# Mutating a nanobody against a Ruegeria DUF2793 protein

The most distinctive residue at this site is a tryptophan, set in a beta strand among other strand, loop and helix residues. It belongs to a DUF2793 domain-containing protein from an unclassified Ruegeria, and the sequence here may be just one domain. The binder is a 122-residue nanobody (VHH). Every structure and outcome below is computed, so all statements about binding rest on prediction and none on measurement.

Target sequence: MTVEPSPGGLSEGARLPDNAMVLINTAYYGLPPVESGWWYFKVDGQIYRANPSSRVILERVTHLANAAFKS

Starting nanobody: QVQLQESGGGLVQPGGSLRLSCSASGSVSGIEIMGWYRQALGKQRELVANIFSSGNTNYIDSVKGRFTISRDNAKNMVYLQMNSLKPEDTAVYFCNAFAPGGGPPGTMKQYWGQGTQVTVSS

Predicted starting complex, target first:
Amino acid sequence: MTVEPSPGGLSEGARLPDNAMVLINTAYYGLPPVESGWWYFKVDGQIYRANPSSRVILERVTHLANAAFKS
Amino acid sequence: QVQLQESGGGLVQPGGSLRLSCSASGSVSGIEIMGWYRQALGKQRELVANIFSSGNTNYIDSVKGRFTISRDNAKNMVYLQMNSLKPEDTAVYFCNAFAPGGGPPGTMKQYWGQGTQVTVSS
């Protein structure tokens, strides 16, 4: 059991919801390039690094995005 | 929006084969990634295989050499040929796709099928 629900976002260990969007053009958002083991996902105004195979959230990284994310 | 429909599931003996099919309909222009996830009873959903519009494929280790994903871009179909099936392959198999969905620039929306049951039992 790794789910830790939060009113303001998803916790490390939580599962990506089915409505998560993948960020393909990470340079547009000023994000570091993807690395092995995770992709960037957008959920409810936040950005997460999550494993696309297990769908487990590794960390929230919204603070890394530039102003384009907030538009 | 994209709708995904799976077919081809069923009951098969160990060592047997099945071929799953998934048809995409709706706003299918720009589907970049299609694939299969599976969820066994009491387990978390996990990737099985992906195929990109380029034709590049990705498999989890436990299915390499036994499963083959393929894609017909003209028909917006993805297939999973499953050979040498084992009891641990028993699961609901979900078709999955990533495509533009009207969200922010540089994003793709996820779409899921309803799932098809595959049971490998003697």

Numbering runs sequentially along each chain and follows no antibody scheme. All mutations are in the nanobody. Each variant is built on and compared with the template, meaning the best design up to that point.

## 1. Pro105His

This mutation replaces a rigid CDR3 proline with a polar ring. The starting nanobody has no reliable docked position, so Pro105 has no known partners.

Our calculations indicate that Pro105His disfavors complex formation. The variant cannot be placed reliably either, leaving no contacts to explain the result. The starting design remains the template.

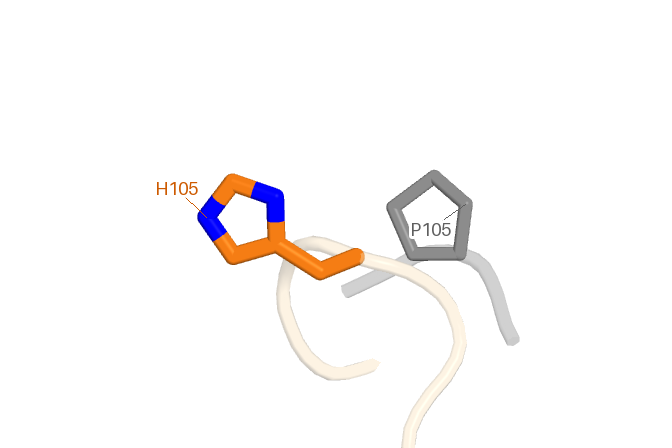
Pro105His with the old binder laid onto the new pose, old side chain gray and new one orange; target residues, blue in these close-ups, are too distant to be drawn. Throughout, dashed lines are the polar contacts of just the one model drawn; the text goes by what most predictions agree on, which may be fewer bonds.

## 2. Ser53Thr/Gly106His

Ser53 in CDR2 gains a methyl group, and Gly106 in CDR3 gains a whole side chain. With the template unplaced, neither has assignable contacts.

The Ser53Thr/Gly106His form is predicted to grip the target more tightly, and it becomes the template. A defined complex now appears. His106 makes a backbone-to-backbone hydrogen bond with target Ile24 and rests against target Asn25 and Tyr28, while Thr53 has no consistent partner. Replacing glycine may steady the loop as well as add surface. That makes His106 the likelier contributor, but neither mutation is tested alone.

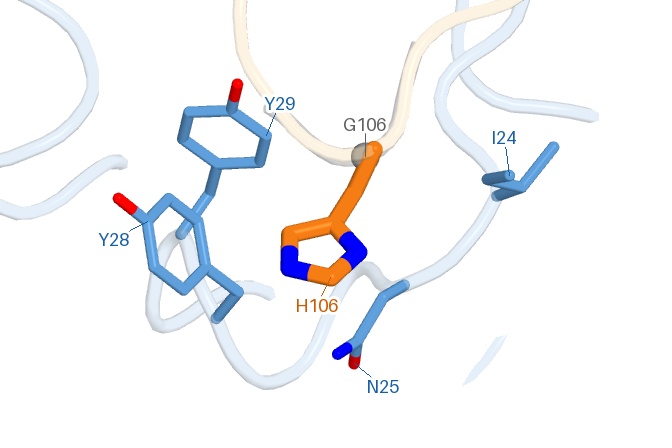
Gly106His with target Ile24, Asn25, Tyr28 and Tyr29.

## 3. Ile33Leu

Ile33 in CDR1 lies against the target's tryptophan, Trp39. Leucine is the same size but branches one carbon farther from the backbone.

If Ile33Leu goes ahead, the template is expected to be by far the better binder, so Ile33 stays. The variant has no dependable pose. Since both residues are hydrophobic, the likely issue is shape: isoleucine's beta branch may suit the indole ring or help hold CDR1 in position.

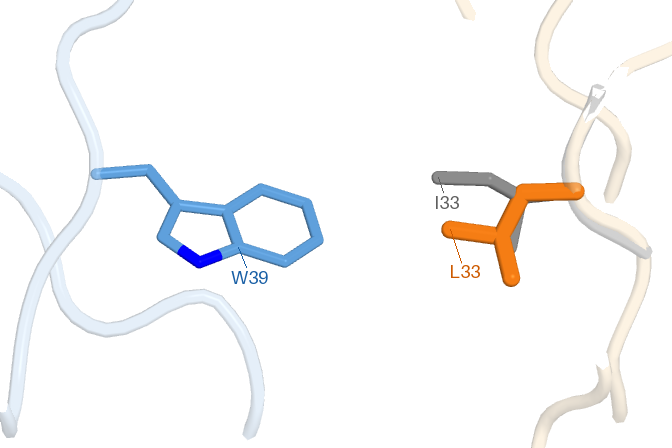
Ile33Leu beside target Trp39, with the variant laid onto the earlier pose.

## 4. Phe98Tyr/Pro105Ser

Both positions are in CDR3. Phe98 contacts target Val22, while Pro105 sits against target Tyr28 and hydrogen-bonds through its backbone to target Tyr29.

The calculations indicate that this pair strongly disfavors complex formation, and the template is unchanged. No trustworthy docking remains. A tyrosine hydroxyl could be costly in a nonpolar spot, and serine could loosen the loop, but the two effects cannot be separated.

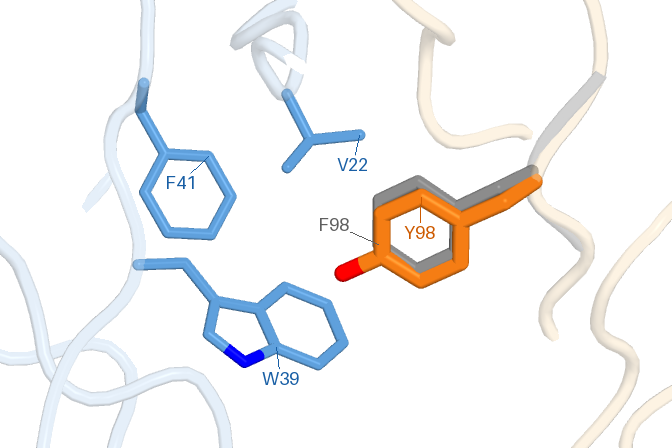
Phe98Tyr near target Val22, Trp39 and Phe41, with the variant laid onto the earlier pose.

## 5. Pro104Ser/Lys109Arg

In CDR3, Pro104 touches target Met21 and Lys42, and Lys109 also leans on Met21. The mutations remove a proline ring and enlarge a positively charged group.

This form is predicted to hold the target less tightly and is dropped. Its placement becomes uncertain. Proline's rigidity and nonpolar surface may be missed, or arginine may fit poorly beside the methionine. Either mutation could be responsible.

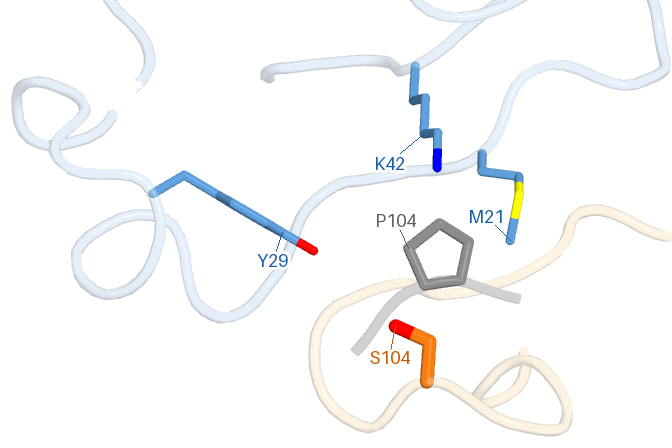
Pro104Ser with target Met21, Tyr29 and Lys42.

## 6. Thr107Met

Thr107 in CDR3 is short and partly polar, and it touches only target Met21. Methionine is longer, unbranched and nonpolar.

With Thr107Met in place, the template is predicted to be outperformed, so this variant takes over. Met107 keeps the Met21 contact and also reaches target Leu23, Tyr29, Lys42 and Phe69. These residues come from both strands and helices and form a largely hydrophobic pocket, to which lysine can contribute its carbon chain. Methionine probably fills space that threonine leaves empty.

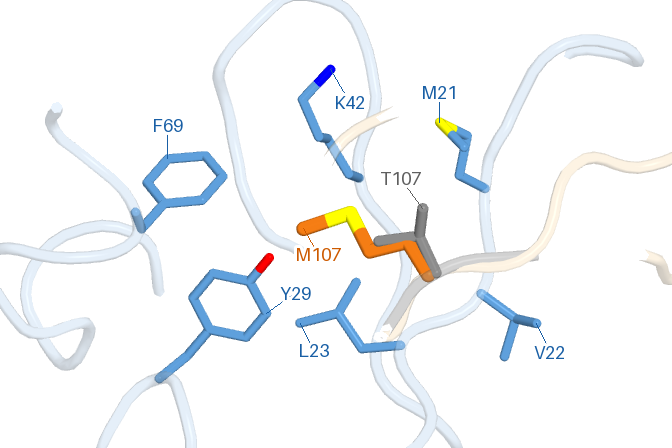
Thr107Met among target Met21, Val22, Leu23, Tyr29, Lys42 and Phe69.

## 7. Phe98Met/Pro105Ser

Phe98, still against target Val22, now becomes a flexible nonpolar residue. Pro105, which meets target Tyr28 and Tyr29, again becomes serine.

Our calculations have this pair weighing heavily against complex formation, and it is not kept. The binder again loses its defined position. Variants 4 and 7 share Pro105Ser, but both also remove Phe98, so the serine, the loss of phenylalanine or both could be at fault.

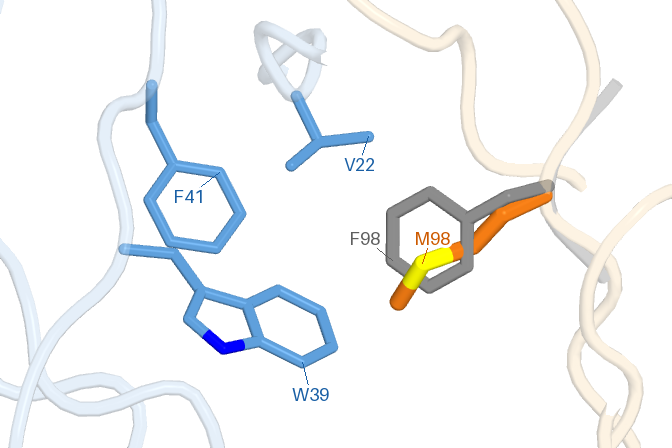
Phe98Met near target Val22, Trp39 and Phe41, with the variant laid onto the earlier pose.

## 8. Met108Tyr/Gln110Thr

Met108 in CDR3 pairs its backbone with that of target Val22 and contacts Val22 and Ile24. Nearby, Gln110 lies against target Ala20 and hydrogen-bonds to that residue's backbone and to target Arg55.

The Met108Tyr/Gln110Thr form is predicted to grip far less tightly, so the template stands. No credible pose is found. Tyrosine may be too bulky for its spot and threonine too short for glutamine's hydrogen bonds, though this variant cannot apportion the loss.

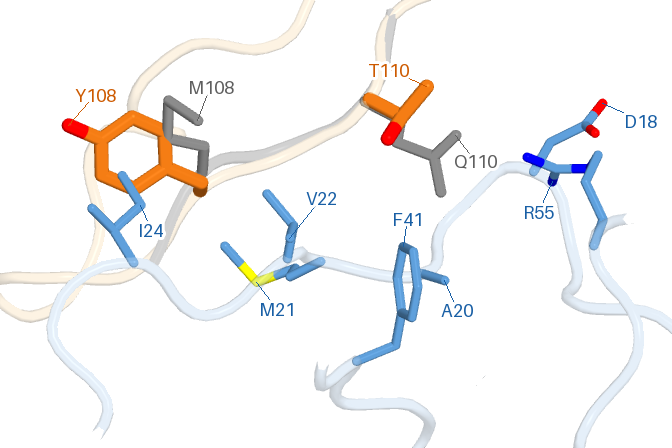
Met108Tyr/Gln110Thr near target Asp18, Ala20, Val22, Ile24 and Arg55, with the variant laid onto the earlier pose.

## 9. Met108Leu

Here Met108 changes alone. It is backbone-bonded to target Val22, with its side chain against Val22 and Ile24.

If Met108Leu goes ahead, the template is expected to be outdone as a binder, and Leu108 is carried forward. The backbone bond and side-chain partners stay the same, so the contacts alone do not explain the gain. Leucine has fewer rotatable bonds than methionine and may cover the same patch with less loss of freedom.

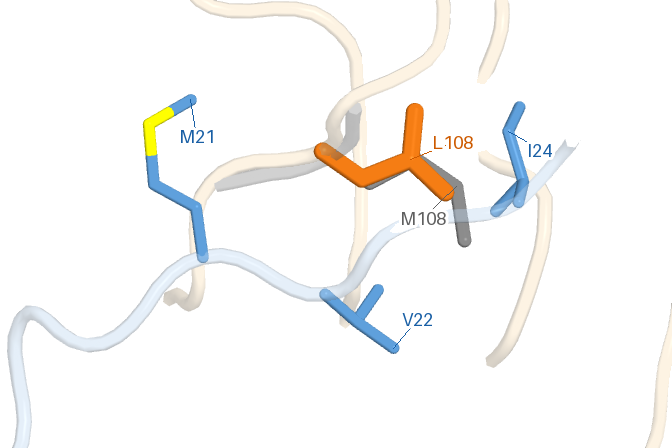
Met108Leu with target Met21, Val22 and Ile24.

## 10. Leu108Val

Leu108 spans target Val22 and Ile24 while hydrogen-bonding to the Val22 backbone. Valine is one carbon smaller and beta-branched.

The calculations indicate that Leu108Val disfavors binding, so leucine stays. Val108 retains the backbone bond and the Ile24 contact, but its side chain no longer meets Val22. Valine generally suits strand-like backbones, yet here it seems unable to cover the whole patch.

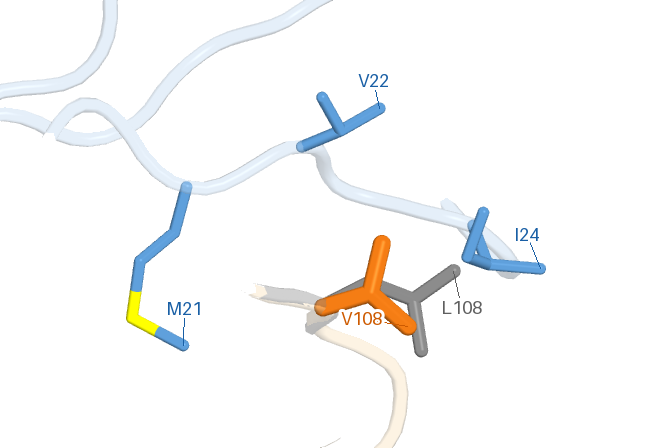
Leu108Val with target Met21, Val22 and Ile24.

## 11. Gln110Asn

Gln110 hydrogen-bonds to the backbone of target Ala20 and to target Arg55. Asparagine has the same amide on a chain one carbon shorter.

The Gln110Asn form is predicted to hold on less tightly and is set aside. Asn110 loses both partners and bonds to the backbone of target Asp18 instead. The amide apparently needs glutamine's reach to link the target's loop with the arginine on its strand.

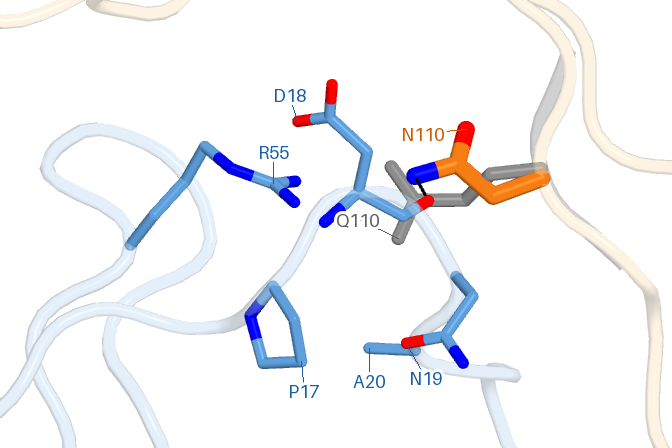
Gln110Asn with target Asp18, Asn19, Ala20 and Arg55.

## 12. Leu108Ile

Leu108, in contact with target Val22 and Ile24, is swapped for its beta-branched isomer.

Should Leu108Ile go ahead, the template is predicted to remain the better binder, so it is retained. Like valine, Ile108 keeps the backbone bond and Ile24 but loses side-chain contact with Val22. Farther away, binder Phe52 loses its contact with target Trp39. Size is unchanged, which suggests that the position of the branch matters and that a local mismatch can shift the wider interface.

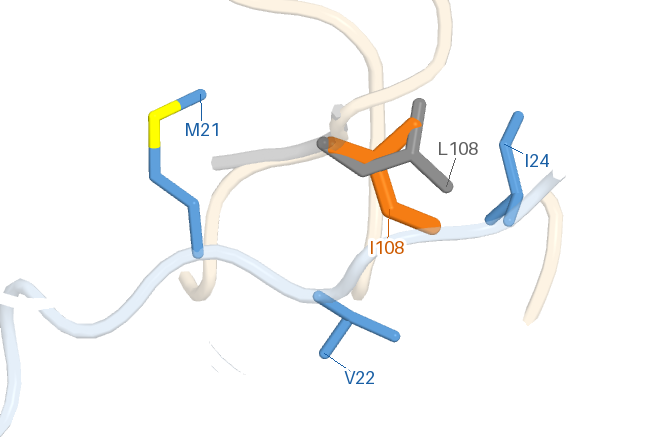
Leu108Ile with target Met21, Val22 and Ile24.

## 13. Pro105Leu

Pro105 rests on target Tyr28, and its backbone bonds to target Tyr29. Leucine removes the ring constraint while staying nonpolar.

Our calculations indicate that Pro105Leu is about neutral toward complex formation, and the template keeps proline. Leu105 preserves both interactions. The backbone bond needs no particular side chain, and leucine seems an adequate neighbor for the tyrosine ring.

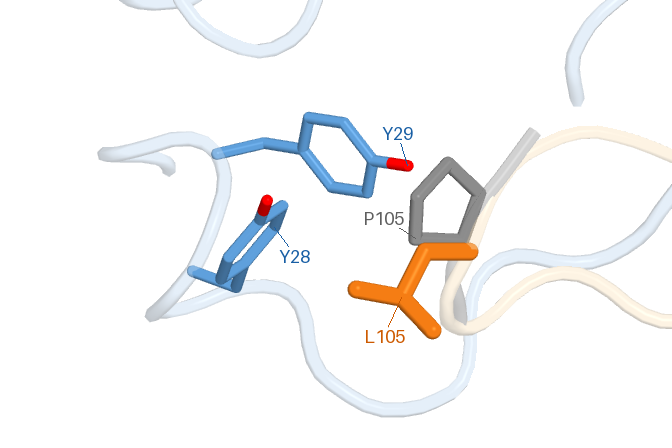
Pro105Leu with target Tyr28 and Tyr29.

## 14. Pro105Arg/Leu108Ile

A long, charged residue replaces Pro105 beside target Tyr28 and Tyr29. Isoleucine again replaces Leu108 against target Val22 and Ile24.

This form is predicted to grip the target much less tightly and is discarded. It has no reliable docking. Leu108Ile alone keeps its pose and costs less, so arginine probably adds to the damage, at least in this combination. Its charge or length may be awkward here, but no contacts are available to confirm that.

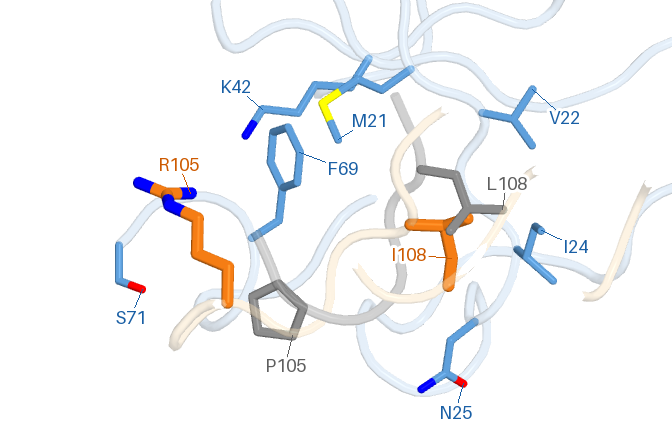
Pro105Arg/Leu108Ile with target Met21, Val22, Ile24, Asn25, Lys42, Phe69 and Ser71.

## 15. Gln110Leu

Gln110 bridges the target's Ala20 backbone and Arg55 with hydrogen bonds. Leucine has similar bulk and no polar group.

If Gln110Leu goes ahead, the template is expected to be the better binder by a wide margin, so glutamine stays. Leu110 only grazes target Asp18, Ala20 and Arg55. This polar corner seems to need a hydrogen-bonding partner, which would also explain why asparagine, still able to bond, costs less.

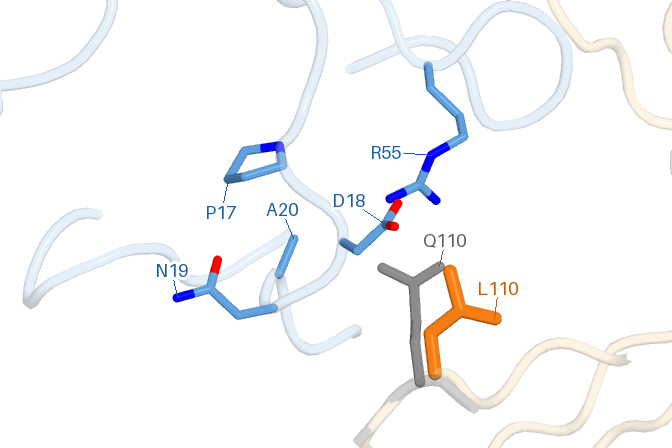
Gln110Leu with target Asp18, Asn19, Ala20 and Arg55.

## 16. Pro105Ala

Pro105, the neighbor of target Tyr28 and Tyr29, is trimmed to a methyl side chain.

The Pro105Ala form is predicted to grip about as tightly as the template, which stays as it is. Ala105 still touches Tyr28 and keeps the backbone bond to Tyr29. With leucine also tolerated, neither the ring nor a particular size appears essential. This shifts suspicion toward the Phe98 mutations in variants 4 and 7, although serine is never tested alone.

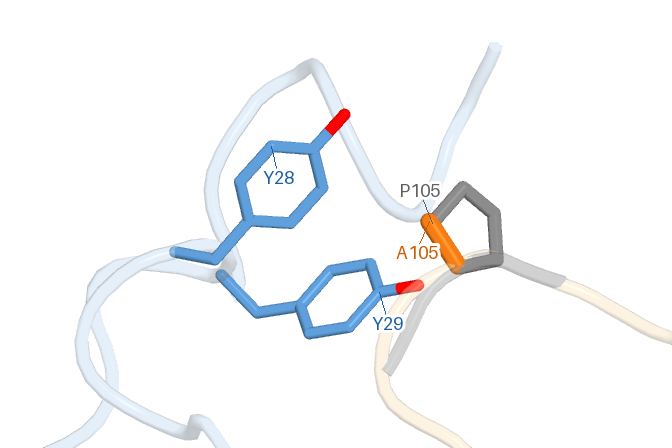
Pro105Ala with target Tyr28 and Tyr29.

## 17. Met107Leu

Met107 sits in the pocket made by target Met21, Leu23, Tyr29, Lys42 and Phe69. This is the same substitution that variant 9 makes one position along.

Here, the calculations indicate that it disfavors complex formation, and methionine is kept. Leu107 still touches Met21, Leu23 and Lys42 but misses the aromatic Tyr29 and Phe69. Binder Pro104 also loses contact with target Met21 and Lys42. As with threonine, the shorter, branched side chain probably cannot reach the pocket's far side.

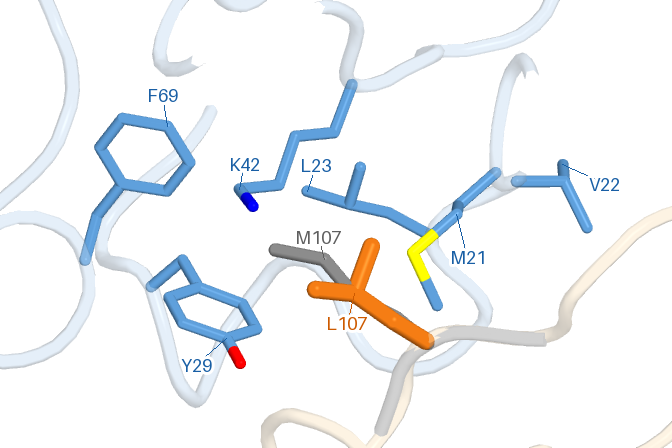
Met107Leu among target Met21, Val22, Leu23, Tyr29, Lys42 and Phe69.

## 18. Phe52Arg

Phe52 in CDR2 lies against target Trp39. Arginine replaces its aromatic ring with a long, positively charged side chain.

With Phe52Arg in place, the template is predicted to be roughly matched, and Phe52 is retained. Arg52 only brushes Trp39. Giving up most of this contact costs little, which suggests that position 52 is peripheral, whereas Ile33 beside the same tryptophan is sensitive to even a subtle change.

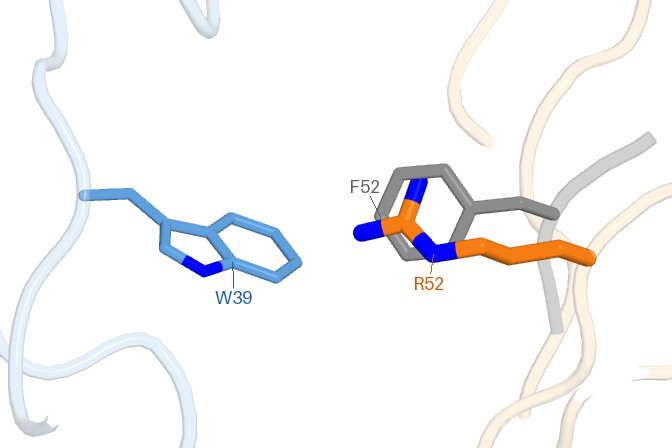
Phe52Arg beside target Trp39.

## 19. Leu108Phe

Leu108, backbone-paired with target Val22 and touching Val22 and Ile24, becomes a larger aromatic residue.

The Leu108Phe form is predicted to grip far less tightly and is not adopted. Phe108 keeps the backbone bond and Ile24 but loses side-chain contact with Val22, and binder Pro104 parts from target Met21 and Lys42. The rigid ring probably fits poorly and displaces the loop. Valine, isoleucine and phenylalanine all lose the Val22 contact that methionine and leucine make.

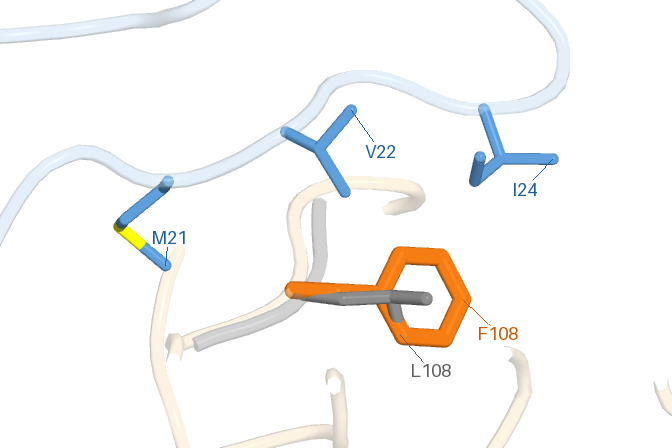
Leu108Phe with target Met21, Val22 and Ile24.

## The final design and what the target wants

The best design overall is variant 9, which carries Ser53Thr/Gly106His/Thr107Met/Met108Leu. It is predicted to bind far better than the start, though the modelled interface is only moderately certain.

Final nanobody: QVQLQESGGGLVQPGGSLRLSCSASGSVSGIEIMGWYRQALGKQRELVANIFTSGNTNYIDSVKGRFTISRDNAKNMVYLQMNSLKPEDTAVYFCNAFAPGGGPPHMLKQYWGQGTQVTVSS

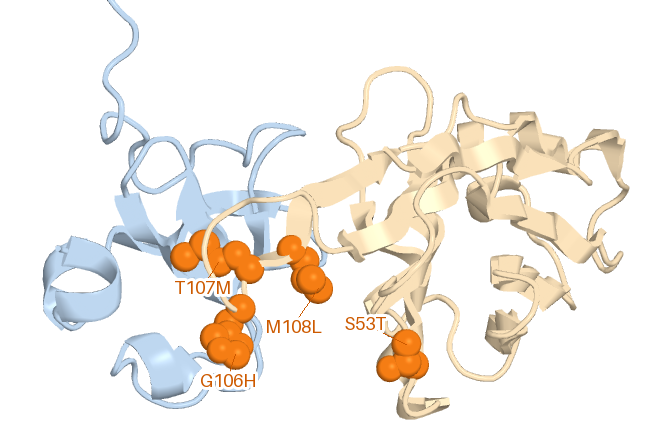
The final complex, with the target pale blue, the binder pale orange and side chains that differ from the start shown as orange spheres.

The predictions favor a CDR3 that runs along target residues 20 to 25, held by backbone hydrogen bonds from His106 to target Ile24 and from Leu108 to target Val22. Position 107 does best with long, flexible methionine, which reaches target Tyr29 and Phe69. Position 108 prefers leucine, covering target Val22 and Ile24. Position 110 needs an amide with glutamine's reach to bond to target Ala20 and Arg55.

They also favor keeping Ile33 against target Trp39. His106, Pro104, Lys109 and Phe98, which touches target Val22 and Phe41 in the final model, are worth retaining, although the evidence comes only from double mutants. Position 105 accepts proline, alanine or leucine, and position 52 accepts phenylalanine or arginine.

The framework also contributes in the model, though it is never mutated. Binder Arg45 forms a salt bridge with target Asp18, Tyr37 and Leu47 hydrogen-bond to the backbone of target Pro52 and Ser53 respectively, Gln44 touches target Arg15, and Trp112 lies against target Asp18 and Arg55.

The predictions argue against shorter, branched residues at 107, beta-branched or aromatic ones at 108, shorter or nonpolar ones at 110, leucine at 33 and probably arginine at 105. Against this target, reach and branching appear to matter as much as hydrophobicity, so even a conservative swap needs checking at each position.